Biochemist: The target is fructose-2,6-bisphosphatase from Levilactobacillus brevis: MTIFYFVRHGQTWANQQGIKQGILDDEQTRLTEFGQQQTRQLRTHFQPAIDHIICSPLRRAQETARILNDHYQLPIQLDSRLTELGYGQWTGQATQMLMNQFPDDFDDYIQDVALTLTSKKLRVLHQQVQAFLIQMTQKFPNDNLLVVTHGWIIKMAALLVLQGERSTSLLDSANDSVTKIIVDADTLKTYLSYYNQCVSPDFR

The starting minibinder is: SLLDREIALLEKLVAAAEKGDEKETEKLLKEAKELFKGQEQFSTMVDMLIAYFKAFGFKTEENRKEFVSKVNKSVAVVKLAQ

Modelled complex:
Amino acid sequence: MTIFYFVRHGQTWANQQGIKQGILDDEQTRLTEFGQQQTRQLRTHFQPAIDHIICSPLRRAQETARILNDHYQLPIQLDSRLTELGYGQWTGQATQMLMNQFPDDFDDYIQDVALTLTSKKLRVLHQQVQAFLIQMTQKFPNDNLLVVTHGWIIKMAALLVLQGERSTSLLDSANDSVTKIIVDADTLKTYLSYYNQCVSPDFR
Amino acid sequence: SLLDREIALLEKLVAAAEKGDEKETEKLLKEAKELFKGQEQFSTMVDMLIAYFKAFGFKTEENRKEFVSKVNKSVAVVKLAQ
């Protein structure tokens, strides 16, 4: 069996300020000091056996992975399929600025949300996450994988296991949360063990 | 369901805005901000409604009608999640 431990990267300054990150990768999307502390708490309380660390190429994910890797001392493998869903023209903008600069931006934003909910963007993400799960399972059929990535990737992975069609059937996962998925390497049958688990003294 | 409660809250918001009731509208926007937490796309939509209301309110009939239009579009988008 292949075990996937998905970790959503720690809190960033952009998360704190309501700035749309997507593929943005600059100083605003670096981990906050609070995000680094939360990731260190995760490292302390969540230490499953891990054979491979796979990470989104975005710096906030790599920073999170490096903190967790202090325990494991493994090579960090980058995979571009773990990159966050893009925000297009909204990338790098705070919600308040959108309303102050462009009163009609609401209509454009609503159309983008409608396109997302009718799964045009989500079909591409579905194929990307499915390919990742299958390929990693084939490559590492009996291994435990630590996968450091973003909220949309983790939500899509959980929806794939549940055969869910609606992204609104799951709430967004928290920063530094863990989602555990198991794939049977022989049958490719998938299991969701837990979704959006946060650090606590009882978290194993 | 949470989705049913979200739609119902936005429909109350439409009704309050149609009456021009700024106090009730502000109250319902605060409730919406809390109810839509954990759903970033919808939470962003609500924050934009709050920003619009804070900037323009119902100072003119046109401002009120525009706000009603935005909330009606919000209802339609949230209903796509059903």
């Amino acid at each position: 069996m292949t075990i996937f431990y998905f970790v959503r990267h720690g809190q960033t300054w952009a998360n704190q300020q309501g700035i749309k990150q997507g593929i943005l990768d600059d100083e605003q999307t670096r981990l906050t000091e609070f995000g680094q502390q939360q990731t260190r708490q995760l490292r302390t309380h969540f230490q499953p056996a891990i054979d491979h660390i796979i990470c989104s190429p975005l710096r906030r994910a790599q920073e999170t992975a490096r903190i967790l890797n202090d325990h494991y001392q493994l090579p960090i493998q980058l995979d571009s399929r773990l990159t966050e869903l893009g925000y297009g023209q909204w990338t790098g903008q705070a919600t308040q600025m959108l309303m102050n600069q462009f009163p009609d931006d609401f209509d454009d934003y609503i159309q983008d949300v409608a396109l997302t909910l009718t799964s045009k963007k989500l079909r591409v993400l579905h194929q990307q996450v499915q390919a990742f799960l299958i390929q990693m399972t084939q490559k590492f059929p009996n291994d435990n994988l630590l996968v450091v990535t973003h909220g949309w990737i983790i939500k899509m992975a959980a929806l794939l296991v549940l055969q869910g069609e609606r992204s609104t059937s799951l709430l967004d996962s928290a920063n530094d949360s863990v989602t555990k998925i198991i794939v049977d390497a022989d049958t490719l049958k998938t299991y969701l063990s837990y979704y959006n688990q946060c650090v606590s003294p009882d978290f194993r | 369901s949470l989705l049913d409660r979200e739609i119902a809250l936005l429909e109350k918001l439409v009704a309050a805005a149609e009456k021009g009731d700024e106090k009730e509208t502000e109250k319902l926007l605060k409730e919406a901000k809390e109810l839509f937490k954990g759903q970033e796309q919808f939470s962003t939509m609500v924050d934009m409604l709050i920003a619009y209301f804070k900037a323009f309110g119902f100072k003119t009939e046109e401002n009120r009608k525009e706000f009603v239009s935005k909330v009606n579009k919000s209802v339609a988008v949230v209903k796509l999640a059903q």

Structural biologist: All structures and effects on binding here are computed, and none has been tested experimentally.

Biochemist: Would you expect D47Y+M48V, in the binder's third helix, to loosen its hold on the target?

Structural biologist: Yes, the predicted hold loosens. Neither version docks convincingly, so no contact explains why.

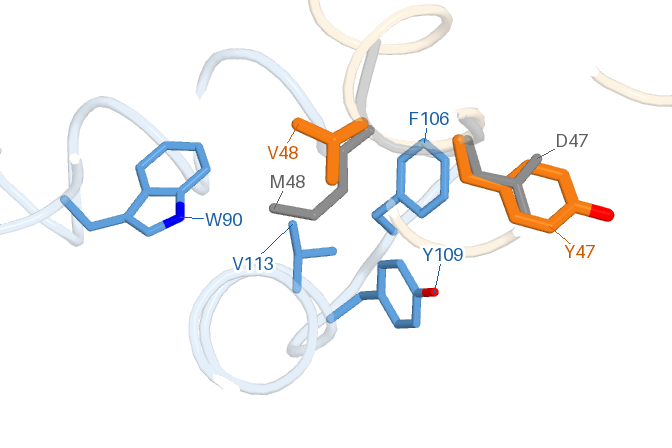
D47Y+M48V near target W90, F106, Y109 and V113, with the old binder overlaid on the new pose; old side chains are gray, new ones orange and target residues blue. Only one of the repeated predictions is pictured each time, with dashes for its possible hydrogen bonds; the text follows the consensus of the predictions, so the two can differ.

Biochemist: How does Q39D+D47Y bind compared with the parent sequence?

Structural biologist: More weakly, by prediction. It adds an acid to the loop before helix 3 and removes one from the helix, but the placement stays uncertain.

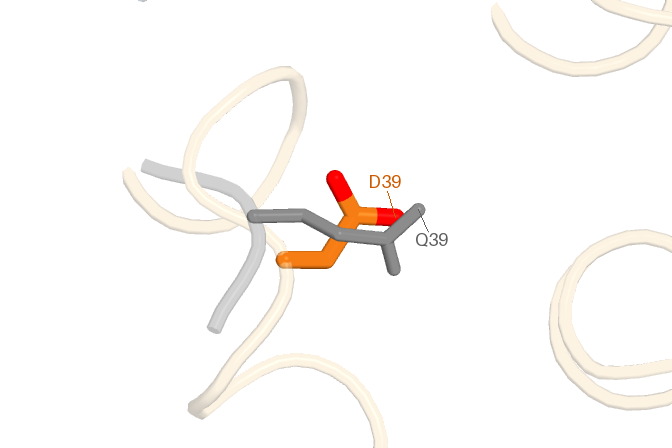
Q39D, with the old binder overlaid on the new pose and no target residue close enough to draw.

Biochemist: Is A51L+K70S a gain-of-affinity pair?

Structural biologist: No, computed affinity falls. Helix 3 gains bulk and helix 4 loses a positive charge, without yielding a reliable pose.

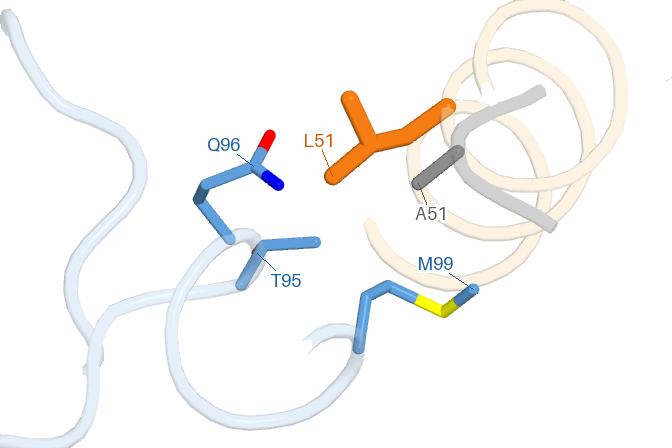
A51L with target T95, Q96 and M99.

Biochemist: Would you expect K70W to weaken the hold?

Structural biologist: Yes, it weakens in the model. A large aromatic ring replaces the lysine, and the binder still finds no definite site.

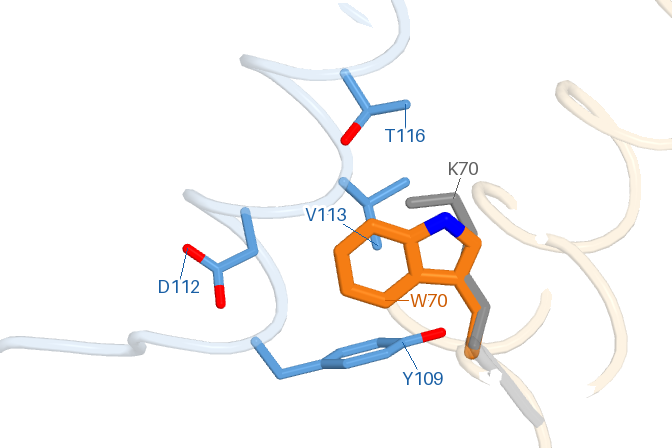
K70W near target Y109, D112, V113 and T116, with the old binder overlaid on the new pose.

Biochemist: Describe how E40D+M45E+L80F compares with the parent sequence.

Structural biologist: It is predicted to bind more weakly. Charging a hydrophobic position in helix 3 could be costly, but with simultaneous substitutions and no dependable pose, that is a guess.

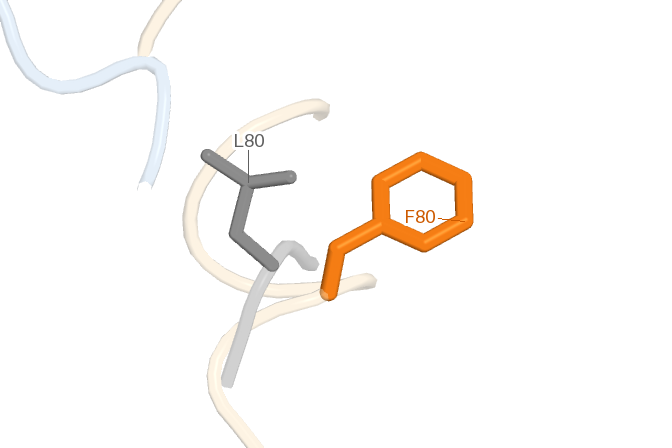
L80F, with the old binder overlaid on the new pose and no target residue close enough to draw.

Biochemist: Does S74Q+V77I+Q82L, in helix 4 and the tail, gain affinity?

Structural biologist: No, predicted affinity drops. The docking remains too uncertain to interpret, and the starting sequence is still the parent.

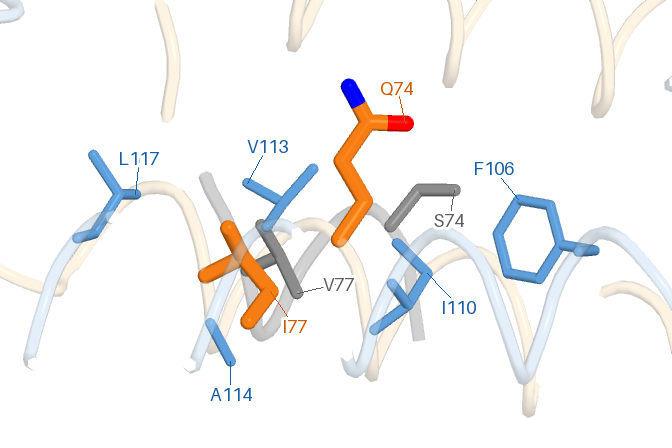
S74Q and V77I with target F106, I110, V113, A114 and L117.

Biochemist: Would you expect A55K+F56Y, in helix 3, to loosen the hold?

Structural biologist: No, the predicted hold tightens, and this becomes the parent sequence. The binder now adopts a definite pose, although neither new residue steadily touches the target. Both are more polar, and might act indirectly by favoring one orientation.

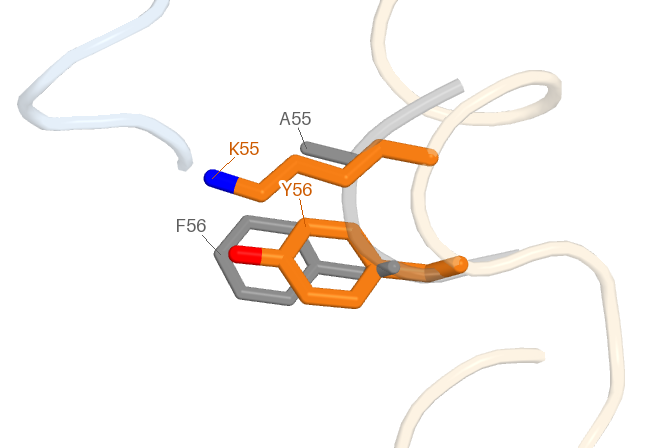
A55K+F56Y, with no target residue close enough to draw.

Biochemist: How does E66M, in helix 4, compare?

Structural biologist: Its modelled binding is about the same, so E66 stays. The glutamate rests against target P103, which methionine only grazes. Binder M48 also loses target L98, and binder L80 loses target T118, apparently at little cost.

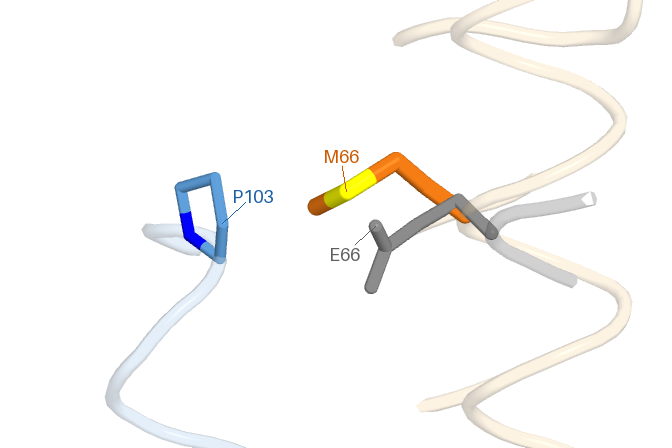
E66M with target P103.

Biochemist: Is Q39I a gain-of-affinity substitution?

Structural biologist: Yes, predicted affinity improves, and it joins the parent sequence. In the loop before helix 3, glutamine lies against target L171, while isoleucine reaches both L171 and T168. A branched hydrocarbon probably suits that leucine and the threonine's methyl group better than an amide does. The backbone of binder A81 also gains a hydrogen bond to T168, though binder Y52 leaves target F102.

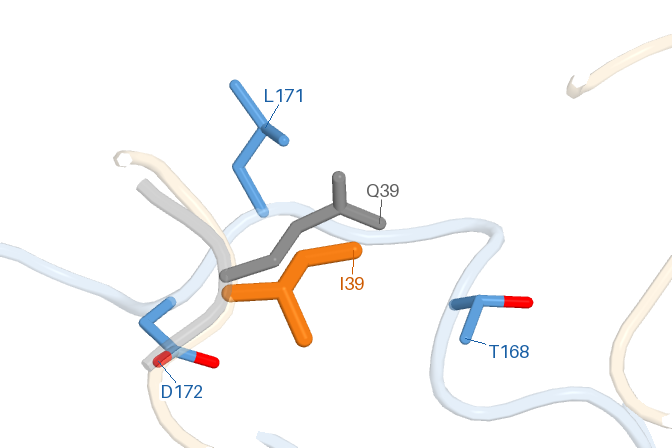
Q39I with target T168, L171 and D172.

Biochemist: Would you expect M48F to loosen the hold?

Structural biologist: Yes, the predicted hold is far looser. From helix 3, methionine nestles among target T95, M99, F106 and Y109. Phenylalanine keeps all but T95, a modest change for such a drop. I suspect a flexible chain fits this hydrophobic patch in a way a rigid ring cannot.

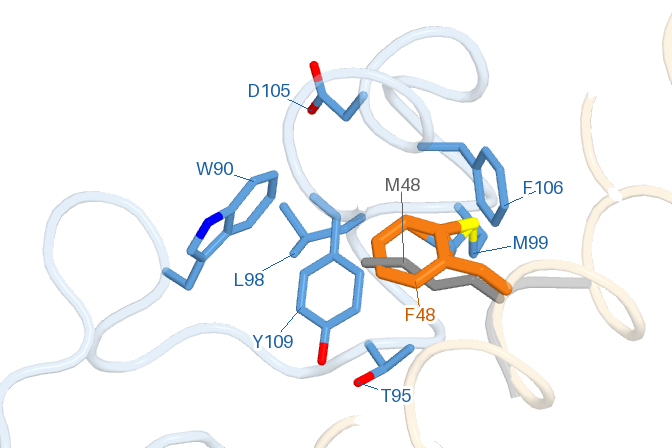
M48F with target W90, T95, L98, M99, D105, F106 and Y109.

Biochemist: Describe how G38S binds relative to the parent sequence.

Structural biologist: Far more weakly, according to the model. This loop glycine forms a backbone-to-backbone hydrogen bond with target D172. Serine keeps it and adds packing against target L171, while binder Y52 gains target F102 and binder K70 gains F102 and P103. The contacts therefore don't explain the loss. Perhaps the loop needs a backbone shape that comes easily only to glycine.

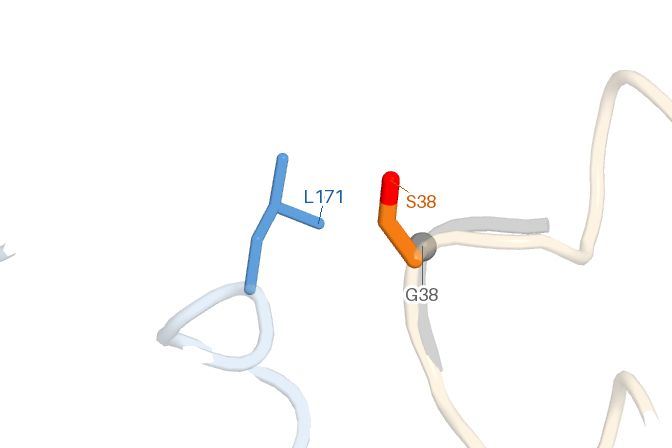
G38S with target L171.

Biochemist: Is T44Y+M48H+K70W a gain-of-affinity combination?

Structural biologist: No, computed affinity falls sharply, and the binder loses its defined pose. In the parent sequence, T44 hydrogen-bonds to target K20 and touches T95 and Y109, M48 fills its hydrophobic patch, and K70 leans on target F106. Rings at all these positions may crowd the interface, but I can't single one out.

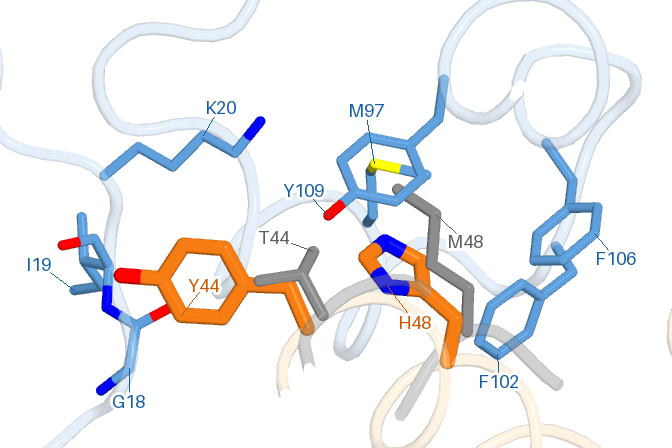
T44Y and M48H with target G18, I19, K20, M97, F102, F106 and Y109.

Biochemist: Would you expect Y52M+V77L+A81V to weaken the hold?

Structural biologist: No, it strengthens in the prediction, and all three are carried forward. In helix 3, methionine settles against target M99, which tyrosine only brushes. In helix 4, L77 keeps valine's partners, target I110, V113 and A114. V81 retains alanine's contact with target L117 and its backbone hydrogen bond to T168, and now packs against T168 too. Binder L80 loses target A114. Fuller hydrophobic packing is a plausible reason for the gain, though the credit belongs to the set.

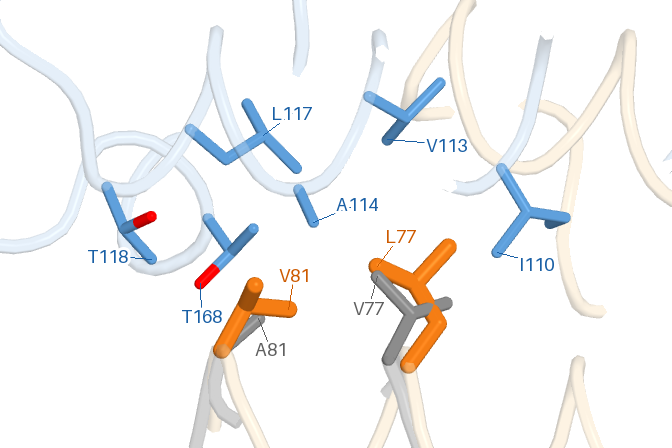
V77L and A81V with target I110, V113, A114, L117, T118 and T168.

Biochemist: How does T44L+M48F compare with that parent sequence?

Structural biologist: It is expected to bind more weakly. Leucine still touches target K20 and Y109, but lacks the hydroxyl for threonine's hydrogen bond to K20. F48 keeps methionine's current partners L98, F106 and Y109, but loses target M99, as does binder M52. Since M48F is unfavorable alone, the cost of T44L itself is unclear.

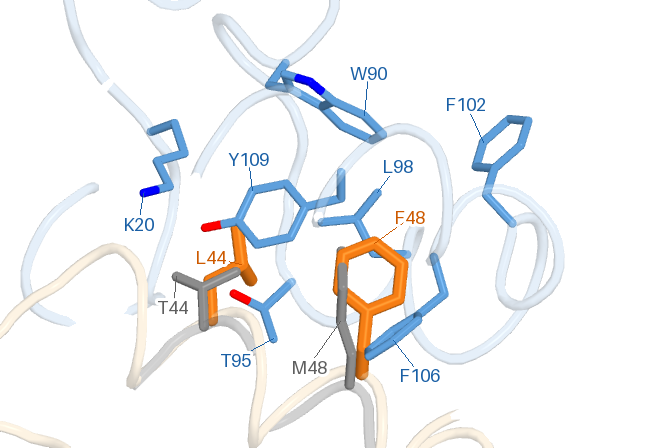
T44L+M48F with target K20, W90, T95, L98, F102, F106 and Y109.

Biochemist: Does I39Q+M52F+Y56H gain affinity?

Structural biologist: No, predicted affinity drops steeply. Returning to glutamine keeps target L171 but gives up T168, mirroring the Q39I round. F52 touches target M99 as methionine does, and H56 has no steady contact where tyrosine skims target F102. Binder L2 also leaves target S169, and binder K70 loses a salt bridge with target D107. The reversal at 39 probably contributes, but may not explain everything.

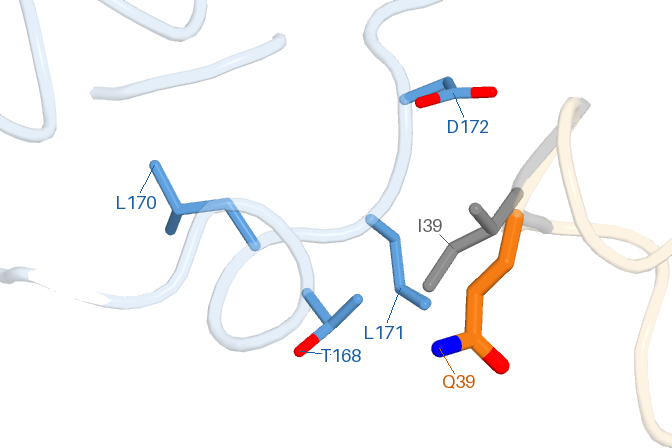
I39Q with target T168, L170, L171 and D172.

Biochemist: Would you expect Q82S, at the binder's C-terminus, to loosen the hold?

Structural biologist: No, the modelled hold is essentially unchanged, so Q82 stays. Glutamine hardly reaches target R166, while the serine variant makes a backbone hydrogen bond to it. Binder M48 gains target D105, but binder L2 loses target S169 and binder D47 loses target T95. These shifts may simply cancel.

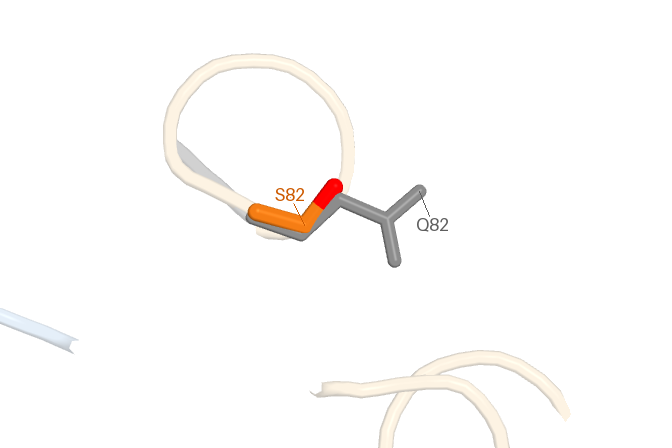
Q82S, with no target residue close enough to draw.

Biochemist: Which design is best overall?

Structural biologist: The one carrying Q39I+Y52M+A55K+F56Y+V77L+A81V. It has a confidently modelled interface and is predicted to bind far better than the start: SLLDREIALLEKLVAAAEKGDEKETEKLLKEAKELFKGIEQFSTMVDMLIAMFKKYGFKTEENRKEFVSKVNKSVALVKLVQ

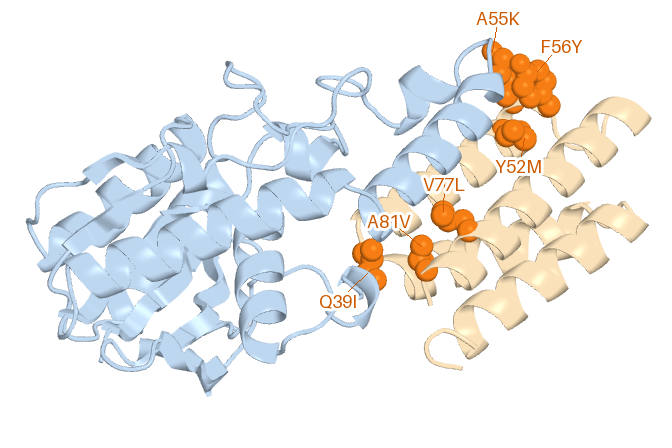
The final complex, with the target pale blue, the binder pale orange and side chains that differ from the start as orange spheres.

Biochemist: What does this target want from a binder?

Structural biologist: The predictions favor a broad hydrophobic face built mostly from aliphatic side chains. Binder M48 lies against target L98, M99, F106 and Y109, with M45 and L49 also on F106 and M52 on M99. Binder L77 covers target I110, V113 and A114. Branched I39 and V81 meet target T168, with I39 also on L171 and V81 on L117. Binder F42 adds a ring against L117 and T168, and Q41 rests on target V113 and W152, though neither position is varied here.

Polar contacts complete the modelled interface. Binder G38 bonds to the backbone of target D172, and T44 hydrogen-bonds to target K20. Binder E40 forms a salt bridge with K20 and a hydrogen bond with target Y87, despite lying near the like-charged D172. Binder K70 and K73 pair with target D107. The K55 and Y56 pair is favored too, with little direct contact.

The clearest things to avoid are serine at binder position 38 and phenylalanine at 48. The predictions also prefer isoleucine to glutamine at 39, and disfavor the combinations that put larger side chains at 44. Added contacts alone do not ensure better predicted binding.